Engineer: How does this starting minibinder sit on its target, dihydrofolate reductase from Treponema sp.?

Starting design: MKLKLKNRVIVGDKTYLIFITEDGKTFFLFVGSIVYVYELDEDDDDNPYYGNYFLTKVIDLNQ

Target: MNHLNAIFARGLNGEFSLSDGSLPWKNVPELSEDAKNDMTHFKNVTMGGIVIMGFNTYRTFKKPLPERINVVIDRNCGGEIAVDEKQFNFFKSLESALNYFADEKFSGQKMFLIGGAKLFEYSFSNNLVDGKIYGTVFNARFPDATAFMPGLPEGWKIIARQKNGEHSEIITYEK

Structure prediction before any mutation:
Amino acid sequence: MNHLNAIFARGLNGEFSLSDGSLPWKNVPELSEDAKNDMTHFKNVTMGGIVIMGFNTYRTFKKPLPERINVVIDRNCGGEIAVDEKQFNFFKSLESALNYFADEKFSGQKMFLIGGAKLFEYSFSNNLVDGKIYGTVFNARFPDATAFMPGLPEGWKIIARQKNGEHSEIITYEK
Amino acid sequence: MKLKLKNRVIVGDKTYLIFITEDGKTFFLFVGSIVYVYELDEDDDDNPYYGNYFLTKVIDLNQ
Repeated sequence: MNHLNAIFARGLNGEFSLSDGSLPWKNVPELSEDAKNDMTHFKNVTMGGIVIMGFNTYRTFKKPLPERINVVIDRNCGGEIAVDEKQFNFFKSLESALNYFADEKFSGQKMFLIGGAKLFEYSFSNNLVDGKIYGTVFNARFPDATAFMPGLPEGWKIIARQKNGEHSEIITYEK
Repeated sequence: MKLKLKNRVIVGDKTYLIFITEDGKTFFLFVGSIVYVYELDEDDDDNPYYGNYFLTKVIDLNQ
């Protein structure tokens, strides 16, 4: 069974993104080391795996994340699926992607839900995340954010806390 | 050139104001009397997530 993990970052009030999809903590000098460390953490956790994102998150990327299978959930895609690390791979639903990657040939690759906020909400509400949850929390507020992380599903417990930078920590959850 | 408020950032008791040009290529970070000017790195291929900006100038408005 290939478990679905989640990985995200947020501000103190759950702030996930600005209206243009950009990260509120990026390019802020006071948070620059925190943001760099979070990007390194994200890379280290997801490298070699399968990353799953919603269409609005997909639109913020210049290119697929290297050395990972990049999956985009888009209800309007054509339904034909070709999986390749050198492109974005489109699926009509999170469930169809999870079914596809349940094949034994993917058993050595971890799956990570990486955004956006609506896809996290959907997956948490339906208890589809069953691996680990990695949450980076920036000790900052971002009043102009327009998208927010949902609360975690019931039954998730903190199994680790680690300093990420002067103004952030990484909290790891497991059911 | 027209500027738009992009982001307010509050860390402890400090507030940072970020304005961006209409074309999205330059942003200005105001911290008290200091203005940091960042330009879009159009050739950056190290970060696939979002456009990256690099610091090009620091202006002290009291100078």

Analyst: Every structure and binding effect here is computed, and none is measured. The binder's first strand lies along target loops: Lys6 forms a salt bridge with target Asp20, Arg8 with target Asp144, and Val9 rests against target Val28 and Phe142. On the binder's third strand, Phe27 meets target Asn27 and Leu29 meets target Pro29. A binder loop including Pro48, Tyr49 and Tyr50 covers the target stretch from Thr60 to Leu65.

Engineer: Take that design as the reference. Does a candidate with the binder mutation p.Ile10Val retain, exceed or fall short of its binding?

Analyst: It is predicted to retain it. This first-strand position keeps its backbone hydrogen bond and packing with target Arg141. The shorter valine no longer reaches target Pro143, apparently at little cost. A tie leaves the reference unchanged.

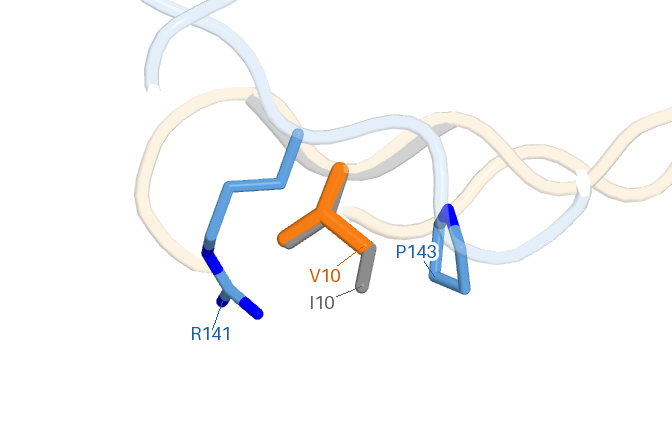
The p.Ile10Val site, with the old side chain gray, the new one orange, and target Arg141 and Pro143 blue. Each close-up shows one of several predicted models, with close polar atoms joined by dashes; some don't hold up in repeat predictions, and the text doesn't count them.

Engineer: Should I expect p.Lys6His to leave binding intact, or change it?

Analyst: Expect it to stay intact. Histidine still lies against target Leu18, but exchanges the salt bridge to target Asp20 and hydrogen bond to target Ser22 for a hydrogen bond to target Asn27. The trade seems even, and Lys6 stays.

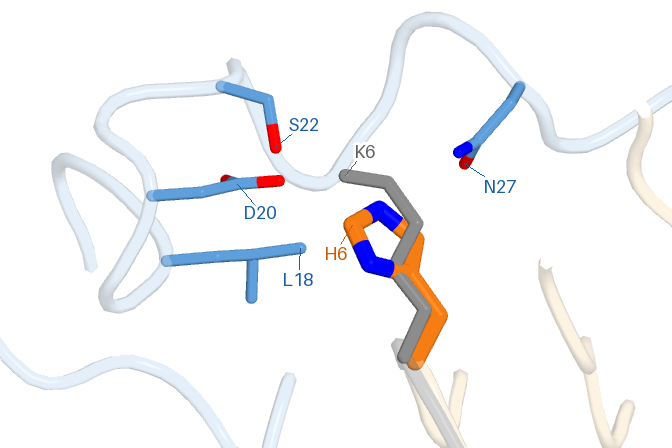
Mutation p.Lys6His beside target Leu18, Asp20, Ser22 and Asn27.

Engineer: Does p.Arg8Tyr favour or disfavour binding?

Analyst: It strongly disfavours predicted binding. Arginine lies against target Pro143 and Asp144, holding the latter through a backbone hydrogen bond and a salt bridge. Neutral tyrosine cannot pair charges, which may explain the drop, but this candidate cannot be placed reliably, so its contacts are unknown.

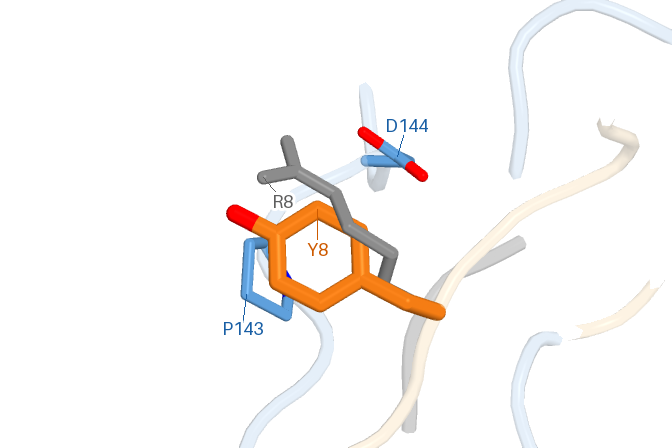
Mutation p.Arg8Tyr with target Pro143 and Asp144.

Engineer: Would p.Asn47Gln tighten or loosen the grip on the target?

Analyst: Neither, by the predictions. This loop asparagine only grazes target Lys62, and the longer glutamine merely brushes target Lys62 and Lys63. Binder Tyr50 loses its contact with target Thr60 without an evident penalty.

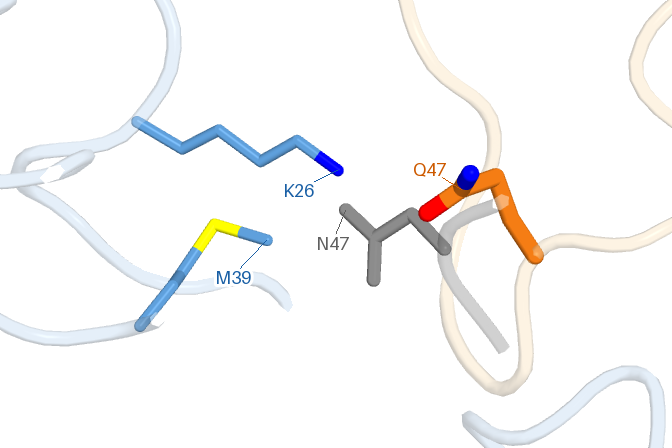
Mutation p.Asn47Gln, shown with target Lys26 and Met39.

Engineer: Does p.Asn47Tyr match the reference, exceed it or fall short?

Analyst: It matches it in predicted binding. The ring only skims target Met39 and Leu65. Binder Pro48 gains contact with target Phe61, and binder Tyr49 with target Leu23, while the loop loses backbone hydrogen bonds to target Lys62 and Lys63 and packing against the latter. These changes may cancel, and Asn47 stays.

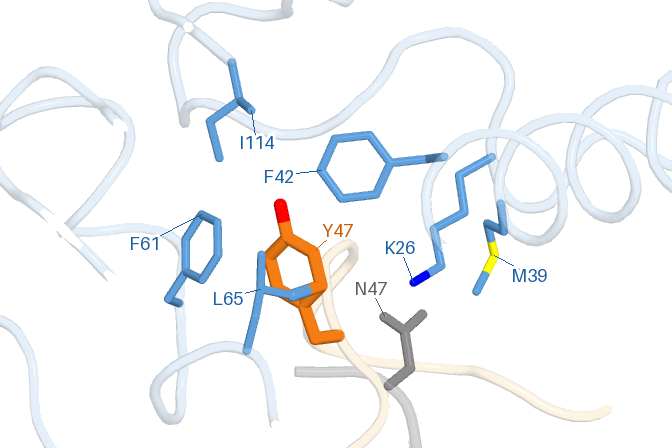
Mutation p.Asn47Tyr with target Met39, Phe42, Phe61 and Leu65.

Engineer: Is p.Gly51Ile likely to change binding or leave it intact?

Analyst: Leave it intact, as modelled. The loop glycine hardly reaches target Lys26, whereas isoleucine rests against target Asp20 and Ser22. Elsewhere, gains include a salt bridge from binder Lys14 to target Glu30, but binder Pro48 and Tyr49 lose packing with target Lys63 and Leu65, respectively. The added side chain brings no net benefit.

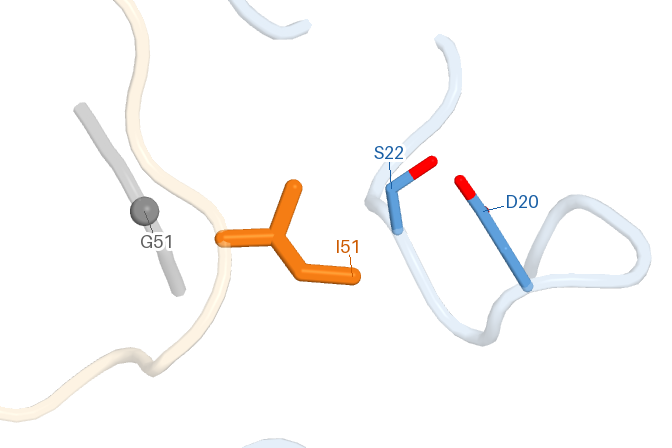
Mutation p.Gly51Ile beside target Asp20 and Ser22.

Engineer: Comment on whether p.Tyr50Lys favours or disfavours binding.

Analyst: It favours binding in the predictions, and this candidate becomes the reference. Tyrosine touches only target Thr60. Lysine extends along target Thr60, Phe61 and Lys62 and hydrogen-bonds to the backbone of target Arg59, while its own backbone bonds to target Lys26 and Thr60. A slender, flexible side chain plausibly lets the loop settle closer.

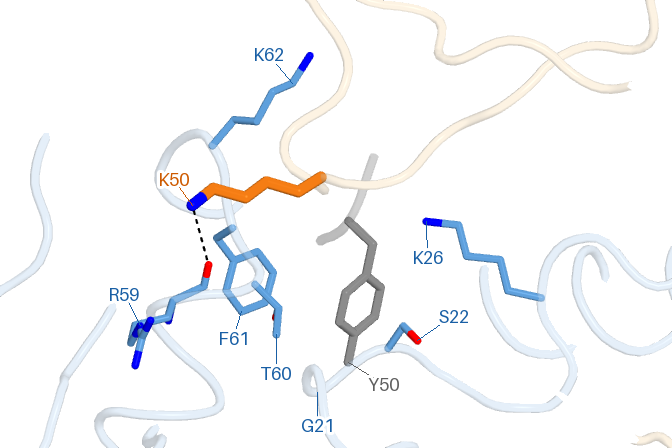
Mutation p.Tyr50Lys with target Lys26, Arg59, Thr60, Phe61 and Lys62.

Engineer: From there, would p.Lys50Met tighten or loosen the grip?

Analyst: Neither is expected. Methionine keeps the packing along target Thr60 to Lys62 but lacks the hydrogen bonds to target Arg59 and Thr60, and binder Pro48 loses a backbone bond to target Lys63. The tie suggests that lysine's shape matters more than its charge. Lys50 is kept.

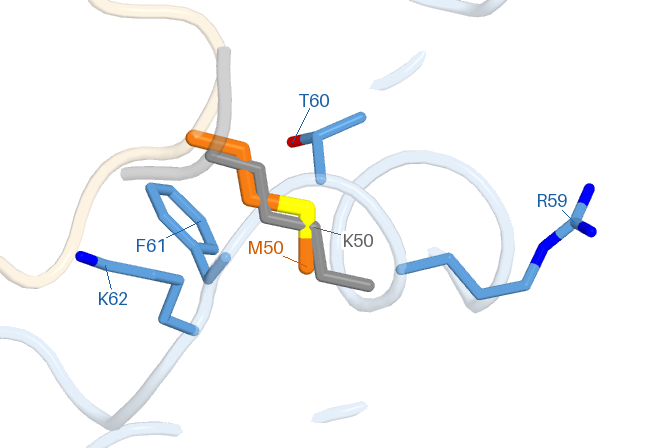
Mutation p.Lys50Met alongside target Arg59 through Lys62.

Engineer: Does p.Arg8Phe retain, exceed or fall short of the reference's binding?

Analyst: It is predicted to fall far short. Phenylalanine still touches target Pro143 but loses all contact with target Asp144, and binder Lys6 comes away from target Leu18. A nonpolar ring seems a poor partner for that acidic spot.

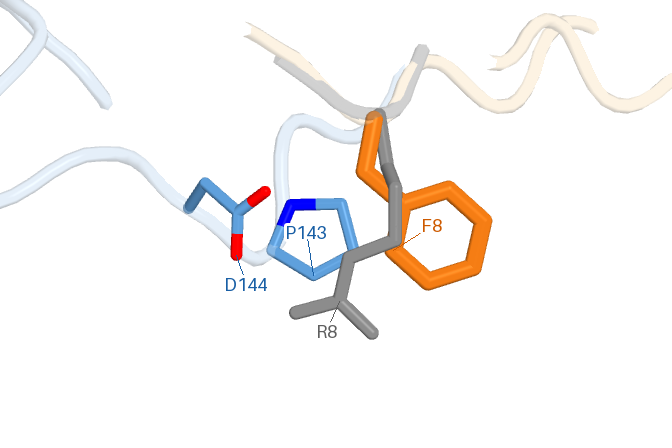
Mutation p.Arg8Phe beside target Pro143 and Asp144.

Engineer: Should p.Ile10Met leave binding as it is, or alter it?

Analyst: Computed binding stays as it is. Methionine reproduces isoleucine's packing against target Arg141 and Pro143. The hydrogen bond to target Arg141 also survives, which makes sense for a bond between backbones.

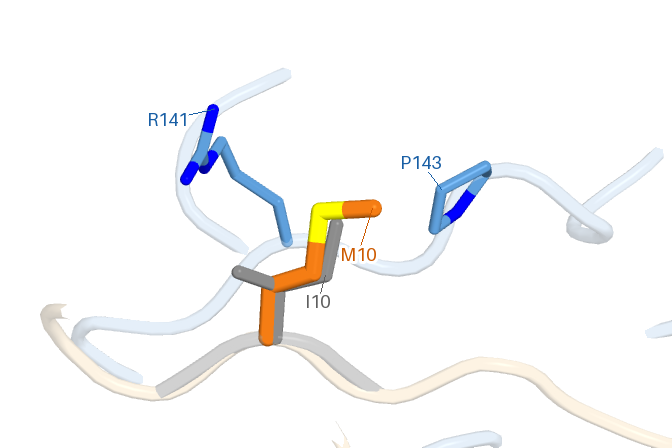
Mutation p.Ile10Met with target Arg141 and Pro143.

Engineer: Is p.Tyr49Met favourable or unfavourable for binding?

Analyst: Neither, as predicted. The loop tyrosine spans a hydrophobic patch of target Met39, Phe61 and Leu65, of which methionine reaches only Phe61. The contacts do not explain why that loss costs so little. Tyr49 stays.

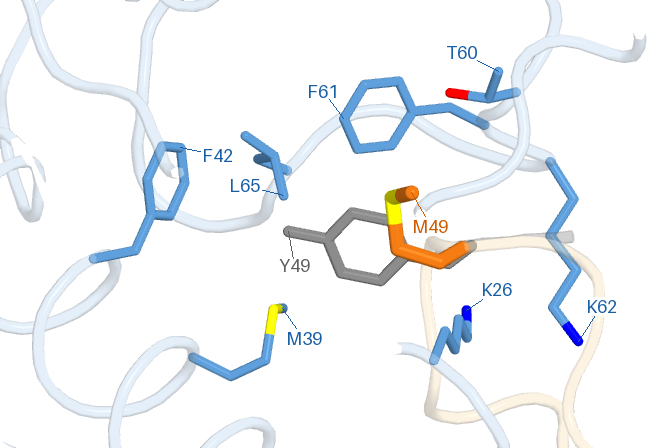
Mutation p.Tyr49Met with target residues including Met39, Phe61 and Leu65.

Engineer: With binder Lys50 in place, would p.Ile10Val tighten or loosen the grip?

Analyst: Likely neither, going by the predictions. Here valine keeps the backbone bond to target Arg141 and touches both that residue and target Pro143, just as isoleucine does. The extra carbon appears dispensable.

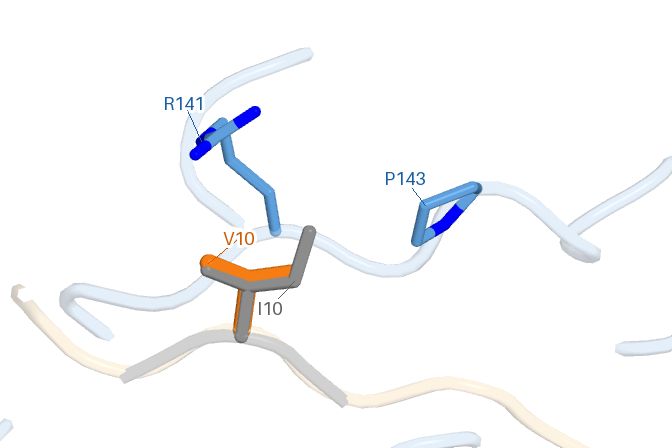
Mutation p.Ile10Val beside target Arg141 and Pro143.

Engineer: And does p.Arg8Tyr match, exceed or fall short of this reference?

Analyst: It falls far short in modelled binding. Tyrosine preserves the packing with target Pro143 and Asp144, and even the backbone hydrogen bond, but not the salt bridge. Other contacts shift too, with binder Lys6 leaving target Leu18 and binder Asn7 losing its bond to target Pro24. Neither aromatic replacement can pair charges with target Asp144, which is the likeliest shared cause.

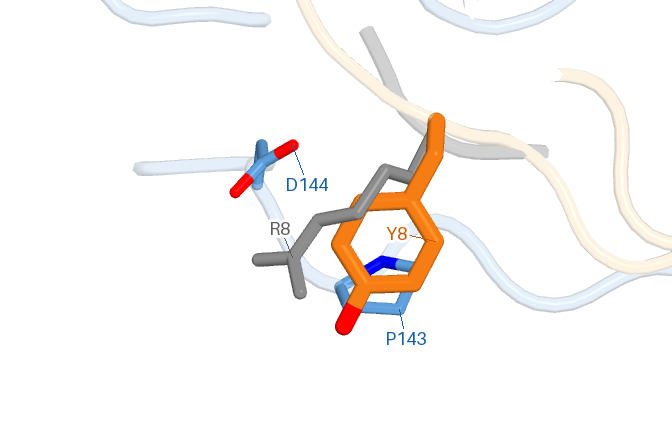
Mutation p.Arg8Tyr next to target Pro143 and Asp144.

Engineer: Should I expect p.Phe27Ile to preserve binding, or change it?

Analyst: Expect a change for the better, making this the reference. Isoleucine only grazes target Asn27, where phenylalanine rests against it, so the gain seems indirect. Binder Tyr16 and Tyr36 now meet target Pro29, and binder Tyr38 takes over from binder Tyr53 against target Asn27. Removing the ring may let the sheet seat better.

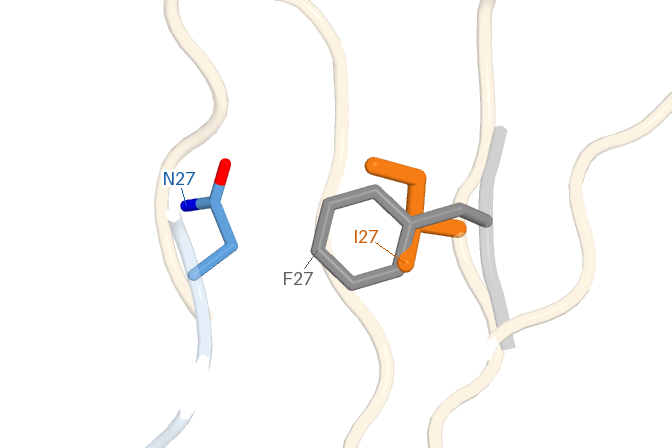
Mutation p.Phe27Ile beside target Asn27.

Engineer: Does p.Lys50Tyr favour or disfavour binding here?

Analyst: It disfavours predicted binding, so Lys50 stays. Tyrosine keeps the contacts with target Thr60 through Lys62 but loses the packing and hydrogen bond with target Arg59. Binder Asn47 gains a backbone bond to target Lys62, while binder Tyr16 leaves target Pro29. Since methionine manages without the bond to target Arg59, the rigid ring is the more plausible problem.

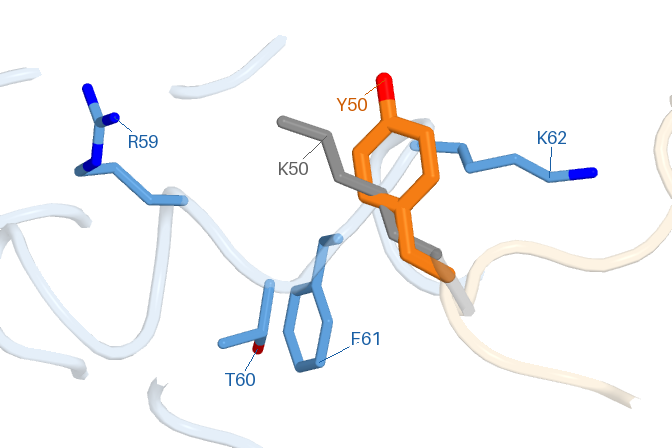
Mutation p.Lys50Tyr with target Arg59 through Lys62.

Engineer: Would p.Asp46Ile strengthen or weaken the hold?

Analyst: Neither, as computed. The loop aspartate makes a backbone hydrogen bond to target Lys63, which isoleucine scarcely contacts. Both that bond and the negative charge look dispensable, though Asp46 remains in the reference.

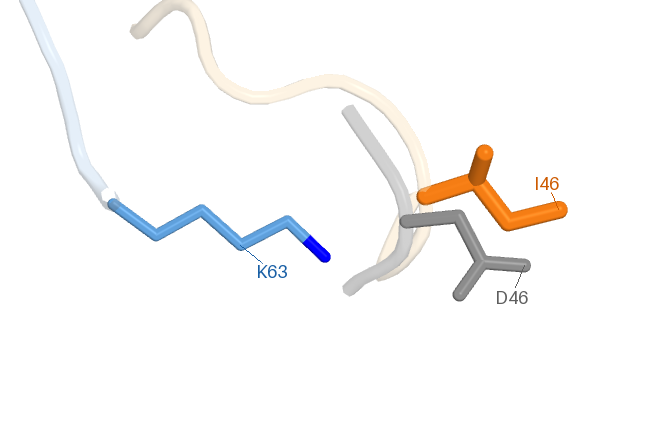
Mutation p.Asp46Ile near target Lys63.

Engineer: Does p.Ile27Leu retain, exceed or fall short of the reference's binding?

Analyst: It is expected to retain it. Leucine makes fuller contact with target Asn27, while binder Tyr16 loses touch with target Pro29. Either aliphatic shape seems to fit, and Ile27 is kept.

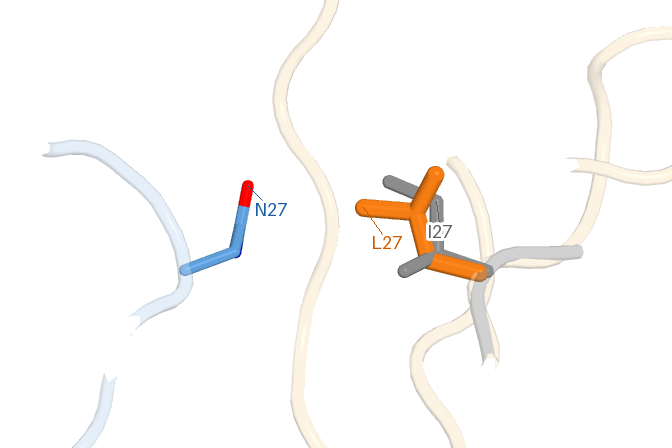
Mutation p.Ile27Leu with target Asn27.

Engineer: Will p.Leu29Thr leave binding intact, or change it?

Analyst: It changes predicted binding for the better, and is carried into the reference. Leucine's packing against target Pro29 gives way to a hydrogen bond from threonine to the backbone of target Asn27. Binder Ile27 now rests against that asparagine and binder Pro48 reaches target Pro66, although binder Tyr53 loses its backbone bond to target Asn27. A small hydroxyl-bearing side chain probably suits this exposed backbone better than a larger hydrophobic one.

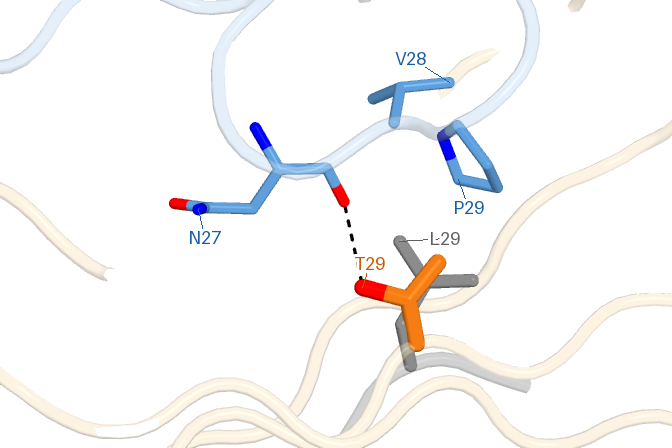
Mutation p.Leu29Thr beside target Asn27, Val28 and Pro29.

Engineer: Comment on whether p.Pro48Ser helps or hinders binding.

Analyst: It does neither in the predictions. Serine keeps the backbone bonds to target Lys62 and Lys63 and the packing with target Lys63 and Leu65. It trades contact with target Pro66 for a hydrogen bond to the backbone of target Pro64, so proline's rigidity seems unnecessary. Pro48 stays.

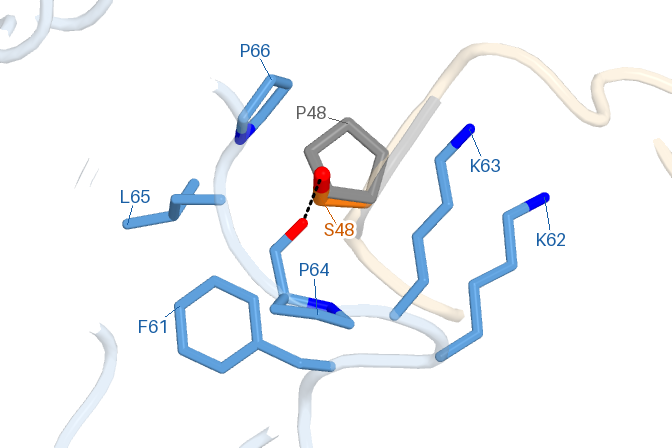
Mutation p.Pro48Ser alongside target Phe61 through Pro66.

Engineer: Which candidate ranks best overall?

Analyst: The one carrying p.Phe27Ile/p.Leu29Thr/p.Tyr50Lys. Its predicted binding is far better than the starting design's, and its interface is modelled with confidence.

Its sequence: MKLKLKNRVIVGDKTYLIFITEDGKTIFTFVGSIVYVYELDEDDDDNPYKGNYFLTKVIDLNQ

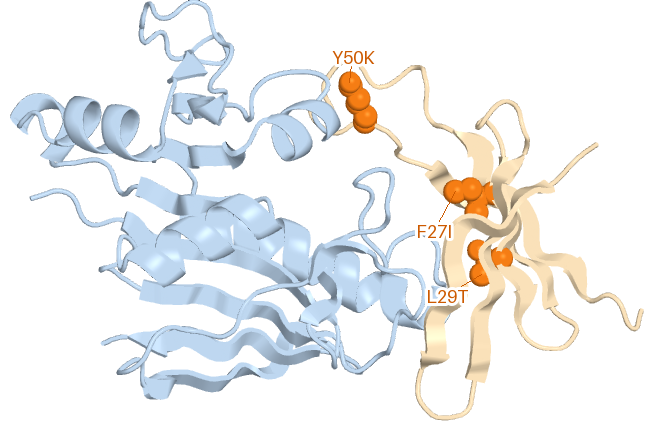
The whole final complex, with the target pale blue, the binder pale orange, and side chains that differ from the start as orange spheres.

Engineer: What does this target want from a binder?

Analyst: The predictions favour a first strand anchored by arginine at binder position 8, facing target Asp144. Position 10 supplies a backbone bond to target Arg141 and accepts isoleucine, valine or methionine. Binder Asn7, Val9, Val11 and Tyr16 also sit in the interface, but no candidate varies them.

On the binder's third strand, the predictions favour isoleucine or leucine at 27, and threonine at 29 to bond with the backbone of target Asn27. In the binder's loop, they favour a long, flexible side chain at 50, lysine or methionine, lying along target Thr60 to Lys62. Positions 6, 46 to 49 and 51 tolerate the replacements tried, without gain. What they disfavour is an aromatic ring at binder position 27 or 50, leucine at 29 and, above all, an aromatic ring in place of Arg8.